Researcher: The target is a MarR/EmrR family transcriptional regulator from Actinomycetes.

Target sequence: MADQMSRSELSDELGRQLRTPFDQVLTDSNRLRIQAALHGLPQSGSIRFTALAKALGLSDGNLSAHLAVLAEVGYVSAEETYTGKRRTRWFSATAMGREAFEGHVQALRIIVDSAKLAERD

Starting nanobody binder, numbered sequentially: QVQLQESGGGLVQPGGSLRLSCAASGSISGVYYMGWYRQAPGKQREPVAISESNGFTNYAEPVKGRFTISRDNAQNKVYLQMNSLKPEDTAVYYCWLFNYRTKERSWGQGTQVTVSS

In silico complex, binder last:
Amino acid sequence: MADQMSRSELSDELGRQLRTPFDQVLTDSNRLRIQAALHGLPQSGSIRFTALAKALGLSDGNLSAHLAVLAEVGYVSAEETYTGKRRTRWFSATAMGREAFEGHVQALRIIVDSAKLAERD
Amino acid sequence: QVQLQESGGGLVQPGGSLRLSCAASGSISGVYYMGWYRQAPGKQREPVAISESNGFTNYAEPVKGRFTISRDNAQNKVYLQMNSLKPEDTAVYYCWLFNYRTKERSWGQGTQVTVSS
């Protein structure tokens, strides 16, 4: 007697969702965490470089490199302020970056929902 | 060395359409992001649209729903279809390319888009 295998088809909507490409900028885990931190700032505010590095546990070089990519694609903006000769850099999510992050989170939710374990009675 | 050449700019009335084209010369293997920036007189250059090699696209808020970026990977070209043009879209539009592995960035020379009656 041959084994009987269940055959399934994806719904049209789920298939479409799984075919949607991920934003490659936000697929990097550190850039995702950086964008998430900026997205979650109160009142869509900004945060100084050193505070962001400390909050995420990232080295200055690593954070700087990822912020440069995020800024290059328009997801993050930087502003500088001065106290005397001391420069402070402030970072915030742009409108484009906020929308990109929300879309990426939605794409990940589809994957998470698909990974739900089958339940036994 | 990748060089970028824009075309398709010009003068158009409000509500009109233009299609910008950008061709890359030489090999662009490994290039992941291409797109368009613009710079209006007296303003900073700002992103307009981005196309990633996997088909992902994103747009700046002022152009969303009016502009469509598309990419022809076989010909190493990117296009920007600009519909419902407004005077505030007047700017020099720059084709842009960024390789995140090598950190190399290339800009085109720019093409003028002028929207006025």

Every structure and outcome here is a computed prediction, not a laboratory measurement.

The first round puts asparagine in place of the binder's Gly30, a CDR1 residue with no stable target contact. Is that expected to raise or lower affinity?

Modeller: It is expected to raise it, and this becomes the reference. Asn30 has no stable contact either, so the interface doesn't explain the gain.

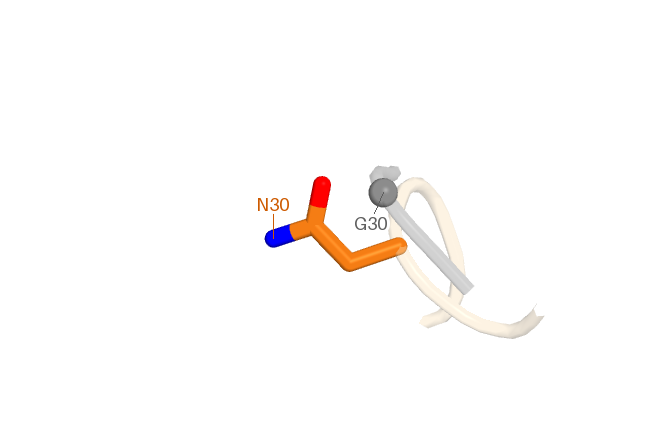
Asparagine in place of Gly30, with no target residue near enough to draw; close-ups show old side chains gray, new ones orange and target residues blue. Dashes in these pictures mark polar contacts in a single prediction; the text counts only contacts that most of the models share.

Researcher: In CDR3, asparagine goes in place of Trp96, which hydrogen-bonds to target Glu72 and rests against Val73, and methionine in place of Lys103, which touches target Ala65 and Val69. Does that help or hurt?

Modeller: It hurts predicted binding badly. Met103 lies against target Ala68 and Val69, but Asn96 loses hold of the target. Losing the large ring is the likelier cause, though neither mutation is isolated.

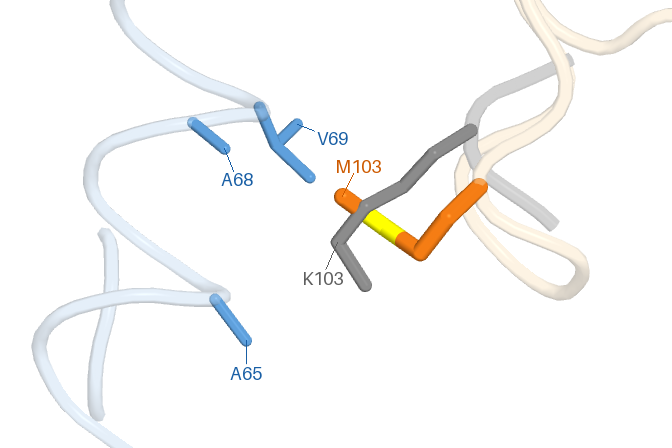
Methionine in place of Lys103, with target Ala65, Ala68 and Val69.

Researcher: Take proline in place of Tyr33, which hydrogen-bonds to target Asp23 and covers Val25 and Val73, with serine in place of CDR2's Asn54, which contacts target Pro21 and bonds to Phe22's backbone. Would binding be disrupted?

Modeller: Yes, severely, in the prediction. Pro33 only grazes target Val25, and Ser54 keeps the backbone bond but trades Pro21 for Gln24. Proline may also distort CDR1.

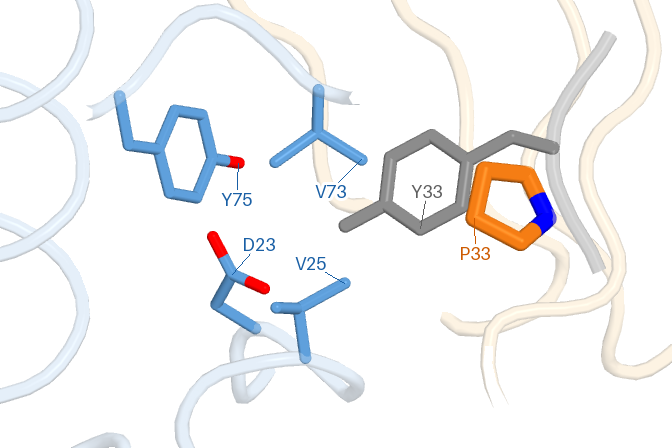
Proline in place of Tyr33, with target Asp23, Val25 and Val73.

Researcher: What is expected from tryptophan in place of Ile50, which sits in CDR2 against target Tyr75 and Met96?

Modeller: Much lower affinity. The binder no longer has a reliable modelled placement, which suggests there is too little room for the ring.

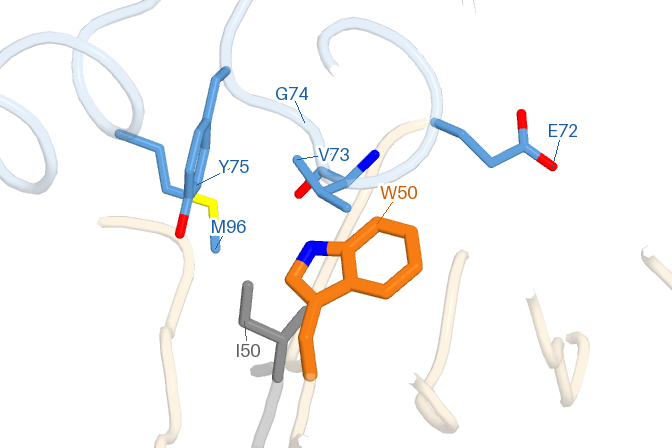
Tryptophan in place of Ile50, with target Val73, Tyr75 and Met96.

Researcher: Try isoleucine in place of Tyr33, on target Asp23, Val25 and Val73, and glutamine in place of Glu52, which bonds to target Gln24's backbone beside the like-charged Asp23. Help or harm?

Modeller: They help predicted binding, and both enter the reference. Ile33 just brushes the two valines, while Gln52 keeps the backbone bond and adds a hydrogen bond to target Asp23. Removing repulsion is a plausible reason, but the credit can't be divided.

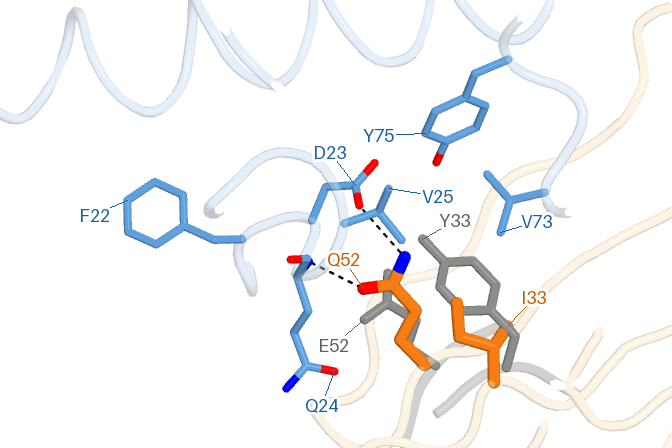
Glutamine in place of Glu52 and isoleucine in place of Tyr33, with target Asp23, Gln24, Val25 and Val73.

Researcher: Would binding suffer with leucine in place of Asn30, now grazing target Gln24, and threonine in place of CDR3's Phe98, which covers target Val69, Glu72 and Val73?

Modeller: Yes, the predicted loss is large. Leu30 makes no lasting contact. Thr98 hydrogen-bonds to target Glu72 but leaves both valines, and binder Trp96 loses its bond to Glu72. That greasy patch probably needs a larger side chain.

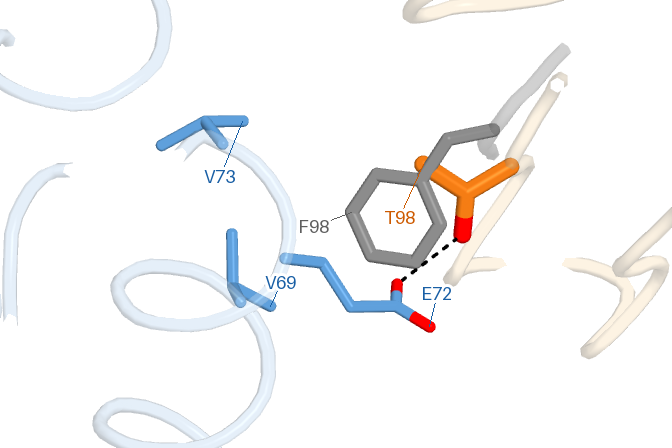
Threonine in place of Phe98, with target Val69, Glu72 and Val73.

Researcher: In CDR2, isoleucine goes in place of Asn58, which leans on target Met96, and arginine in place of Tyr59, which scarcely reaches it. Higher or lower affinity?

Modeller: Higher is expected, and both are carried forward. Ile58 nestles among target Tyr75, Met96, Glu99 and Ala100, while Arg59 only skims Met96 and Glu99. Broader nonpolar packing seems likeliest, although arginine's charge may contribute.

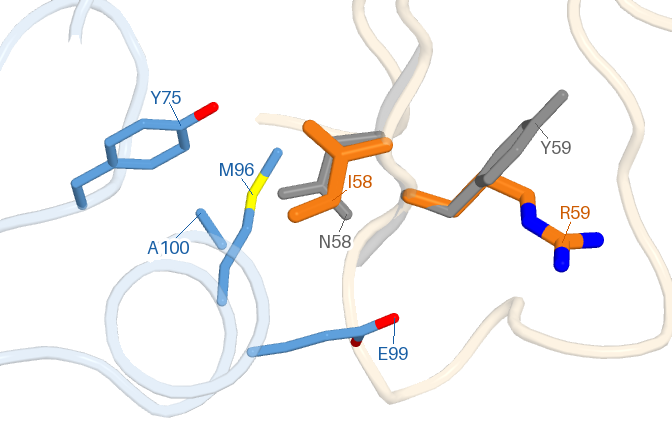
Isoleucine in place of Asn58 and arginine in place of Tyr59, with target Tyr75, Met96, Glu99 and Ala100.

Researcher: Does it help or hurt to have arginine in place of Trp96, on target Glu72 and Val73, and leucine in place of Lys103, on target Val69?

Modeller: It hurts, as modelled. Arg96 forms a salt bridge with target Glu72 but leaves Val73, and Leu103 hardly reaches Val69. A charge pair apparently doesn't make up for the lost packing.

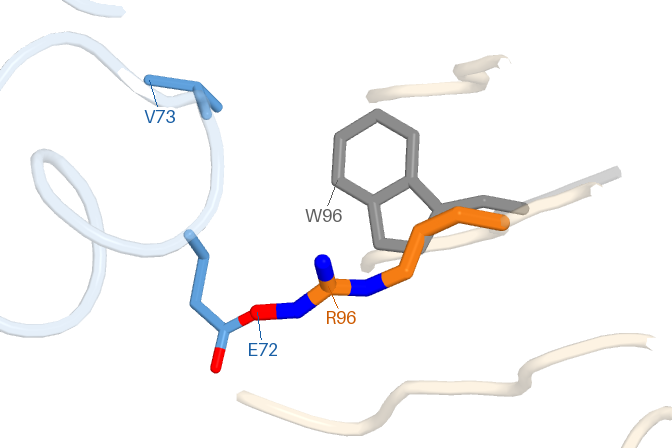
Arginine in place of Trp96, with target Glu72 and Val73.

Researcher: Consider alanine in place of Asn54, which contacts target Pro21, Gln24 and Phe22's backbone, and histidine in place of Arg59, close to target Met96 and Glu99. Is that disruptive?

Modeller: Yes, predicted binding falls sharply. His59 remains peripheral, while Ala54 keeps only target Gln24. Losing asparagine's fit against that loop probably matters, though the charge at 59 changes too.

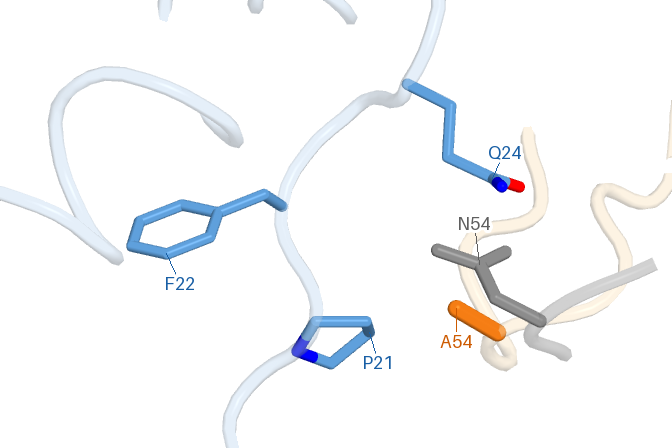
Alanine in place of Asn54, with target Pro21, Phe22 and Gln24.

Researcher: Which way does affinity move with valine alone in place of Phe98, over target Val69, Glu72 and Val73?

Modeller: It is expected to drop steeply. Val98 touches only target Glu72, and binder Trp96 again loses its hydrogen bond. This isolates position 98: the ring seems both to cover the valines and to brace its neighbor.

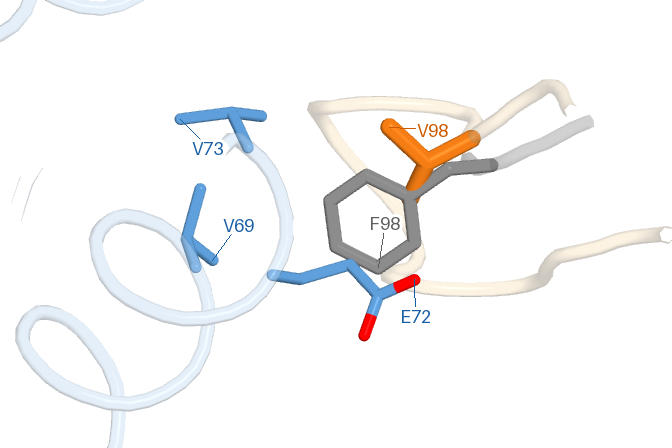
Valine in place of Phe98, with target Val69, Glu72 and Val73.

Researcher: In CDR2, proline goes in place of Gly55, which grazes target Pro21, and methionine in place of Phe56, which lies along target Pro21, Phe22 and Asp23. Help or harm?

Modeller: Harm is predicted. Pro55 stays marginal, and Met56 keeps only target Asp23. A flat ring may suit this loop better, and proline may strain the binder's turn.

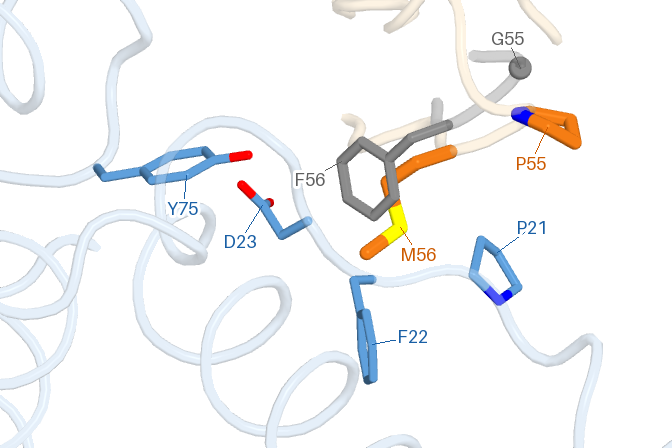
Methionine in place of Phe56 and proline in place of Gly55, with target Pro21, Phe22 and Asp23.

Researcher: Would binding be disrupted by glutamate in place of Gln52, which bonds to target Asp23 and Gln24, and aspartate in place of Arg101, a CDR3 residue clear of the target?

Modeller: No, predicted binding looks undisturbed, and the reference stays. Asp101 is also clear. Glu52 keeps the backbone bond to target Gln24 but again faces Asp23's charge, so that repulsion may cost little, unless Asp101 offsets it.

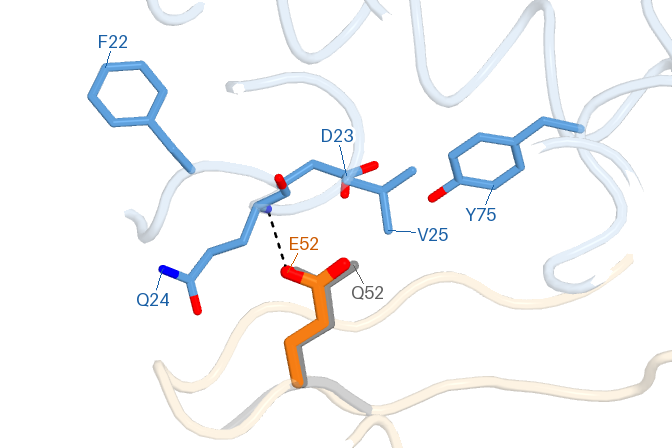
Glutamate in place of Gln52, with target Asp23 and Gln24.

Researcher: What about tyrosine in place of both Asn54, on target Pro21, Phe22 and Gln24, and Phe98, on target Val69, Glu72 and Val73?

Modeller: Affinity is expected to fall. Tyr98 preserves those contacts, whereas Tyr54 holds only target Gln24, so suspicion falls mainly on position 54.

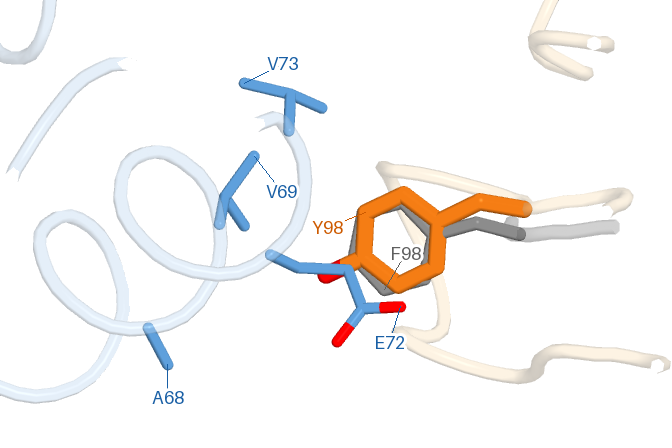
Tyrosine in place of Phe98, with target Val69, Glu72 and Val73.

Researcher: Does glutamine in place of Lys103, which rests on target Val69, help or hurt?

Modeller: Neither, in the prediction, so it isn't kept. Gln103 retains that contact and hydrogen-bonds to target Ala65's backbone. The positive charge appears dispensable.

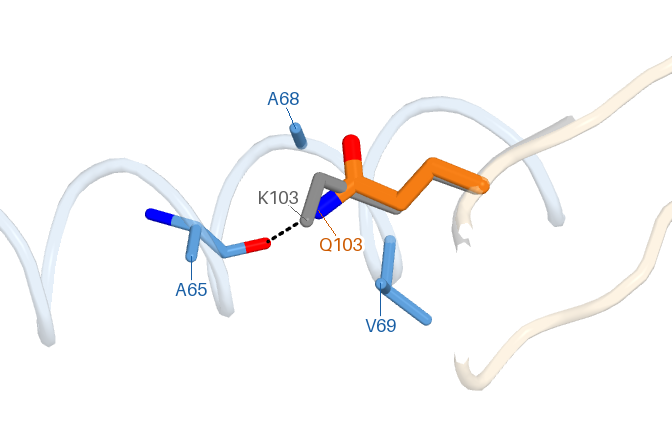
Glutamine in place of Lys103, with target Ala65 and Val69.

Researcher: Take glutamate in place of Gln52, bonded to target Asp23 and Gln24, and arginine in place of Phe56, along target Pro21, Phe22 and Asp23. Would that disrupt binding?

Modeller: Yes, heavily, as modelled, although Arg56 keeps those contacts and forms a salt bridge with target Asp23, and Glu52 bonds to Tyr75. Binder Asn54 slips off target Pro21, and Ile58 off Tyr75. Since Glu52 was tolerated earlier, losing the ring is the likelier cause.

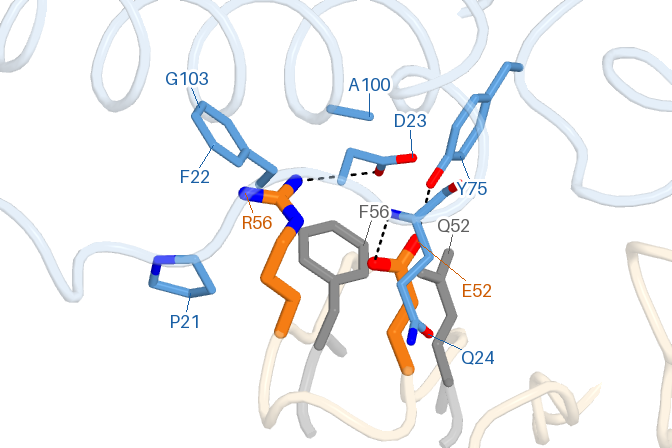
Arginine in place of Phe56 and glutamate in place of Gln52, with target Pro21, Phe22, Asp23 and Tyr75.

Researcher: What is expected from leucine in place of Asn30 and aspartate in place of Gly55, which graze target Gln24 and Pro21 respectively?

Modeller: Lower affinity. Both contacts stay faint, but binder Asn54 leaves target Pro21. The turn may need glycine's flexibility, though Leu30 could share the blame.

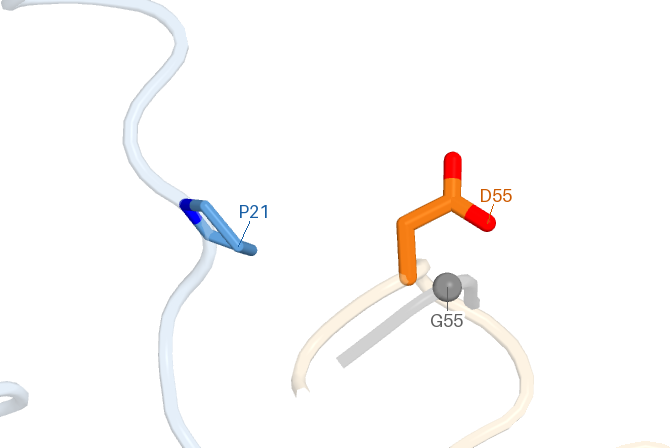
Aspartate in place of Gly55, with target Pro21.

Researcher: Try tryptophan in place of Ile33, which brushes target Val25 and Val73, and serine in place of Gln52, bonded to target Asp23 and Gln24. Help or harm?

Modeller: Predicted binding is harmed. Trp33 spreads over target Asp23, Gln24, Val25 and Val73 and bonds to Gln24, but Ser52 keeps only a bond to Gln24. The extra bulk may not compensate for serine's shorter reach.

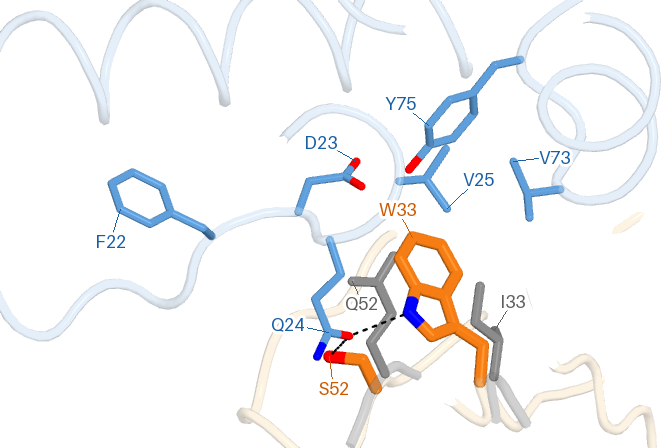
Tryptophan in place of Ile33 and serine in place of Gln52, with target Asp23, Gln24, Val25 and Val73.

Researcher: Would binding suffer with proline in place of Asn30, which grazes target Gln24, and serine in place of CDR3's Tyr100, which rests on it?

Modeller: No, predicted binding is about the same, and the reference stands. Pro30 has no stable contact and Ser100 just skims target Val69, so the old contacts seem to matter little.

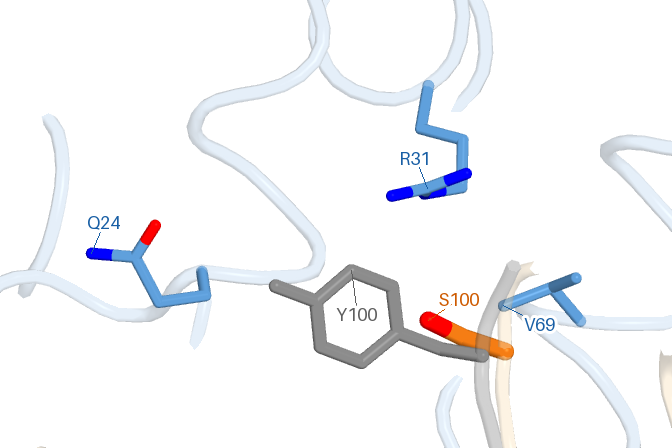
Serine in place of Tyr100, with target Gln24 and Val69.

Researcher: Which design is best overall?

Modeller: The one carrying Asn30, Ile33, Gln52, Ile58 and Arg59. It is predicted to bind far better than the start, with a confidently modelled interface.

Its sequence: QVQLQESGGGLVQPGGSLRLSCAASGSISNVYIMGWYRQAPGKQREPVAISQSNGFTIRAEPVKGRFTISRDNAQNKVYLQMNSLKPEDTAVYYCWLFNYRTKERSWGQGTQVTVSS

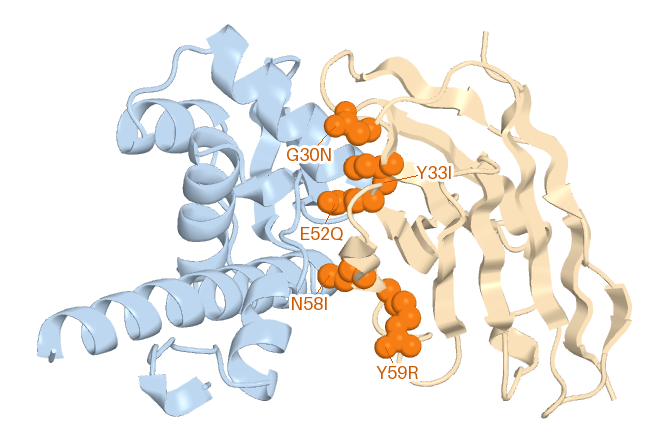
The whole final complex, target pale blue and binder pale orange, with side chains that differ from the start as orange spheres.

Researcher: What does this target want from a binder?

Modeller: The predictions favor large aromatics, Trp96 and Phe98, over the target's helical Val69, Glu72 and Val73. Along the target loop from Pro21 to Gln24, they favor binder Asn54, Gly55 and Phe56, with glutamine or perhaps glutamate at 52. Near target Met96, they favor medium-sized nonpolar side chains, Ile50 and Ile58. Binder Arg105 and Lys64 keep salt bridges to target Glu72 and Glu99, though neither is varied, and positions 100, 101 and 103 look more forgiving.

They disfavor tryptophan at 50, small residues at 98, probably proline at 33 or 55, and giving up a well-seated ring for a salt bridge. Most of these preferences rest on paired mutations, so the firmest are those at 50 and 98.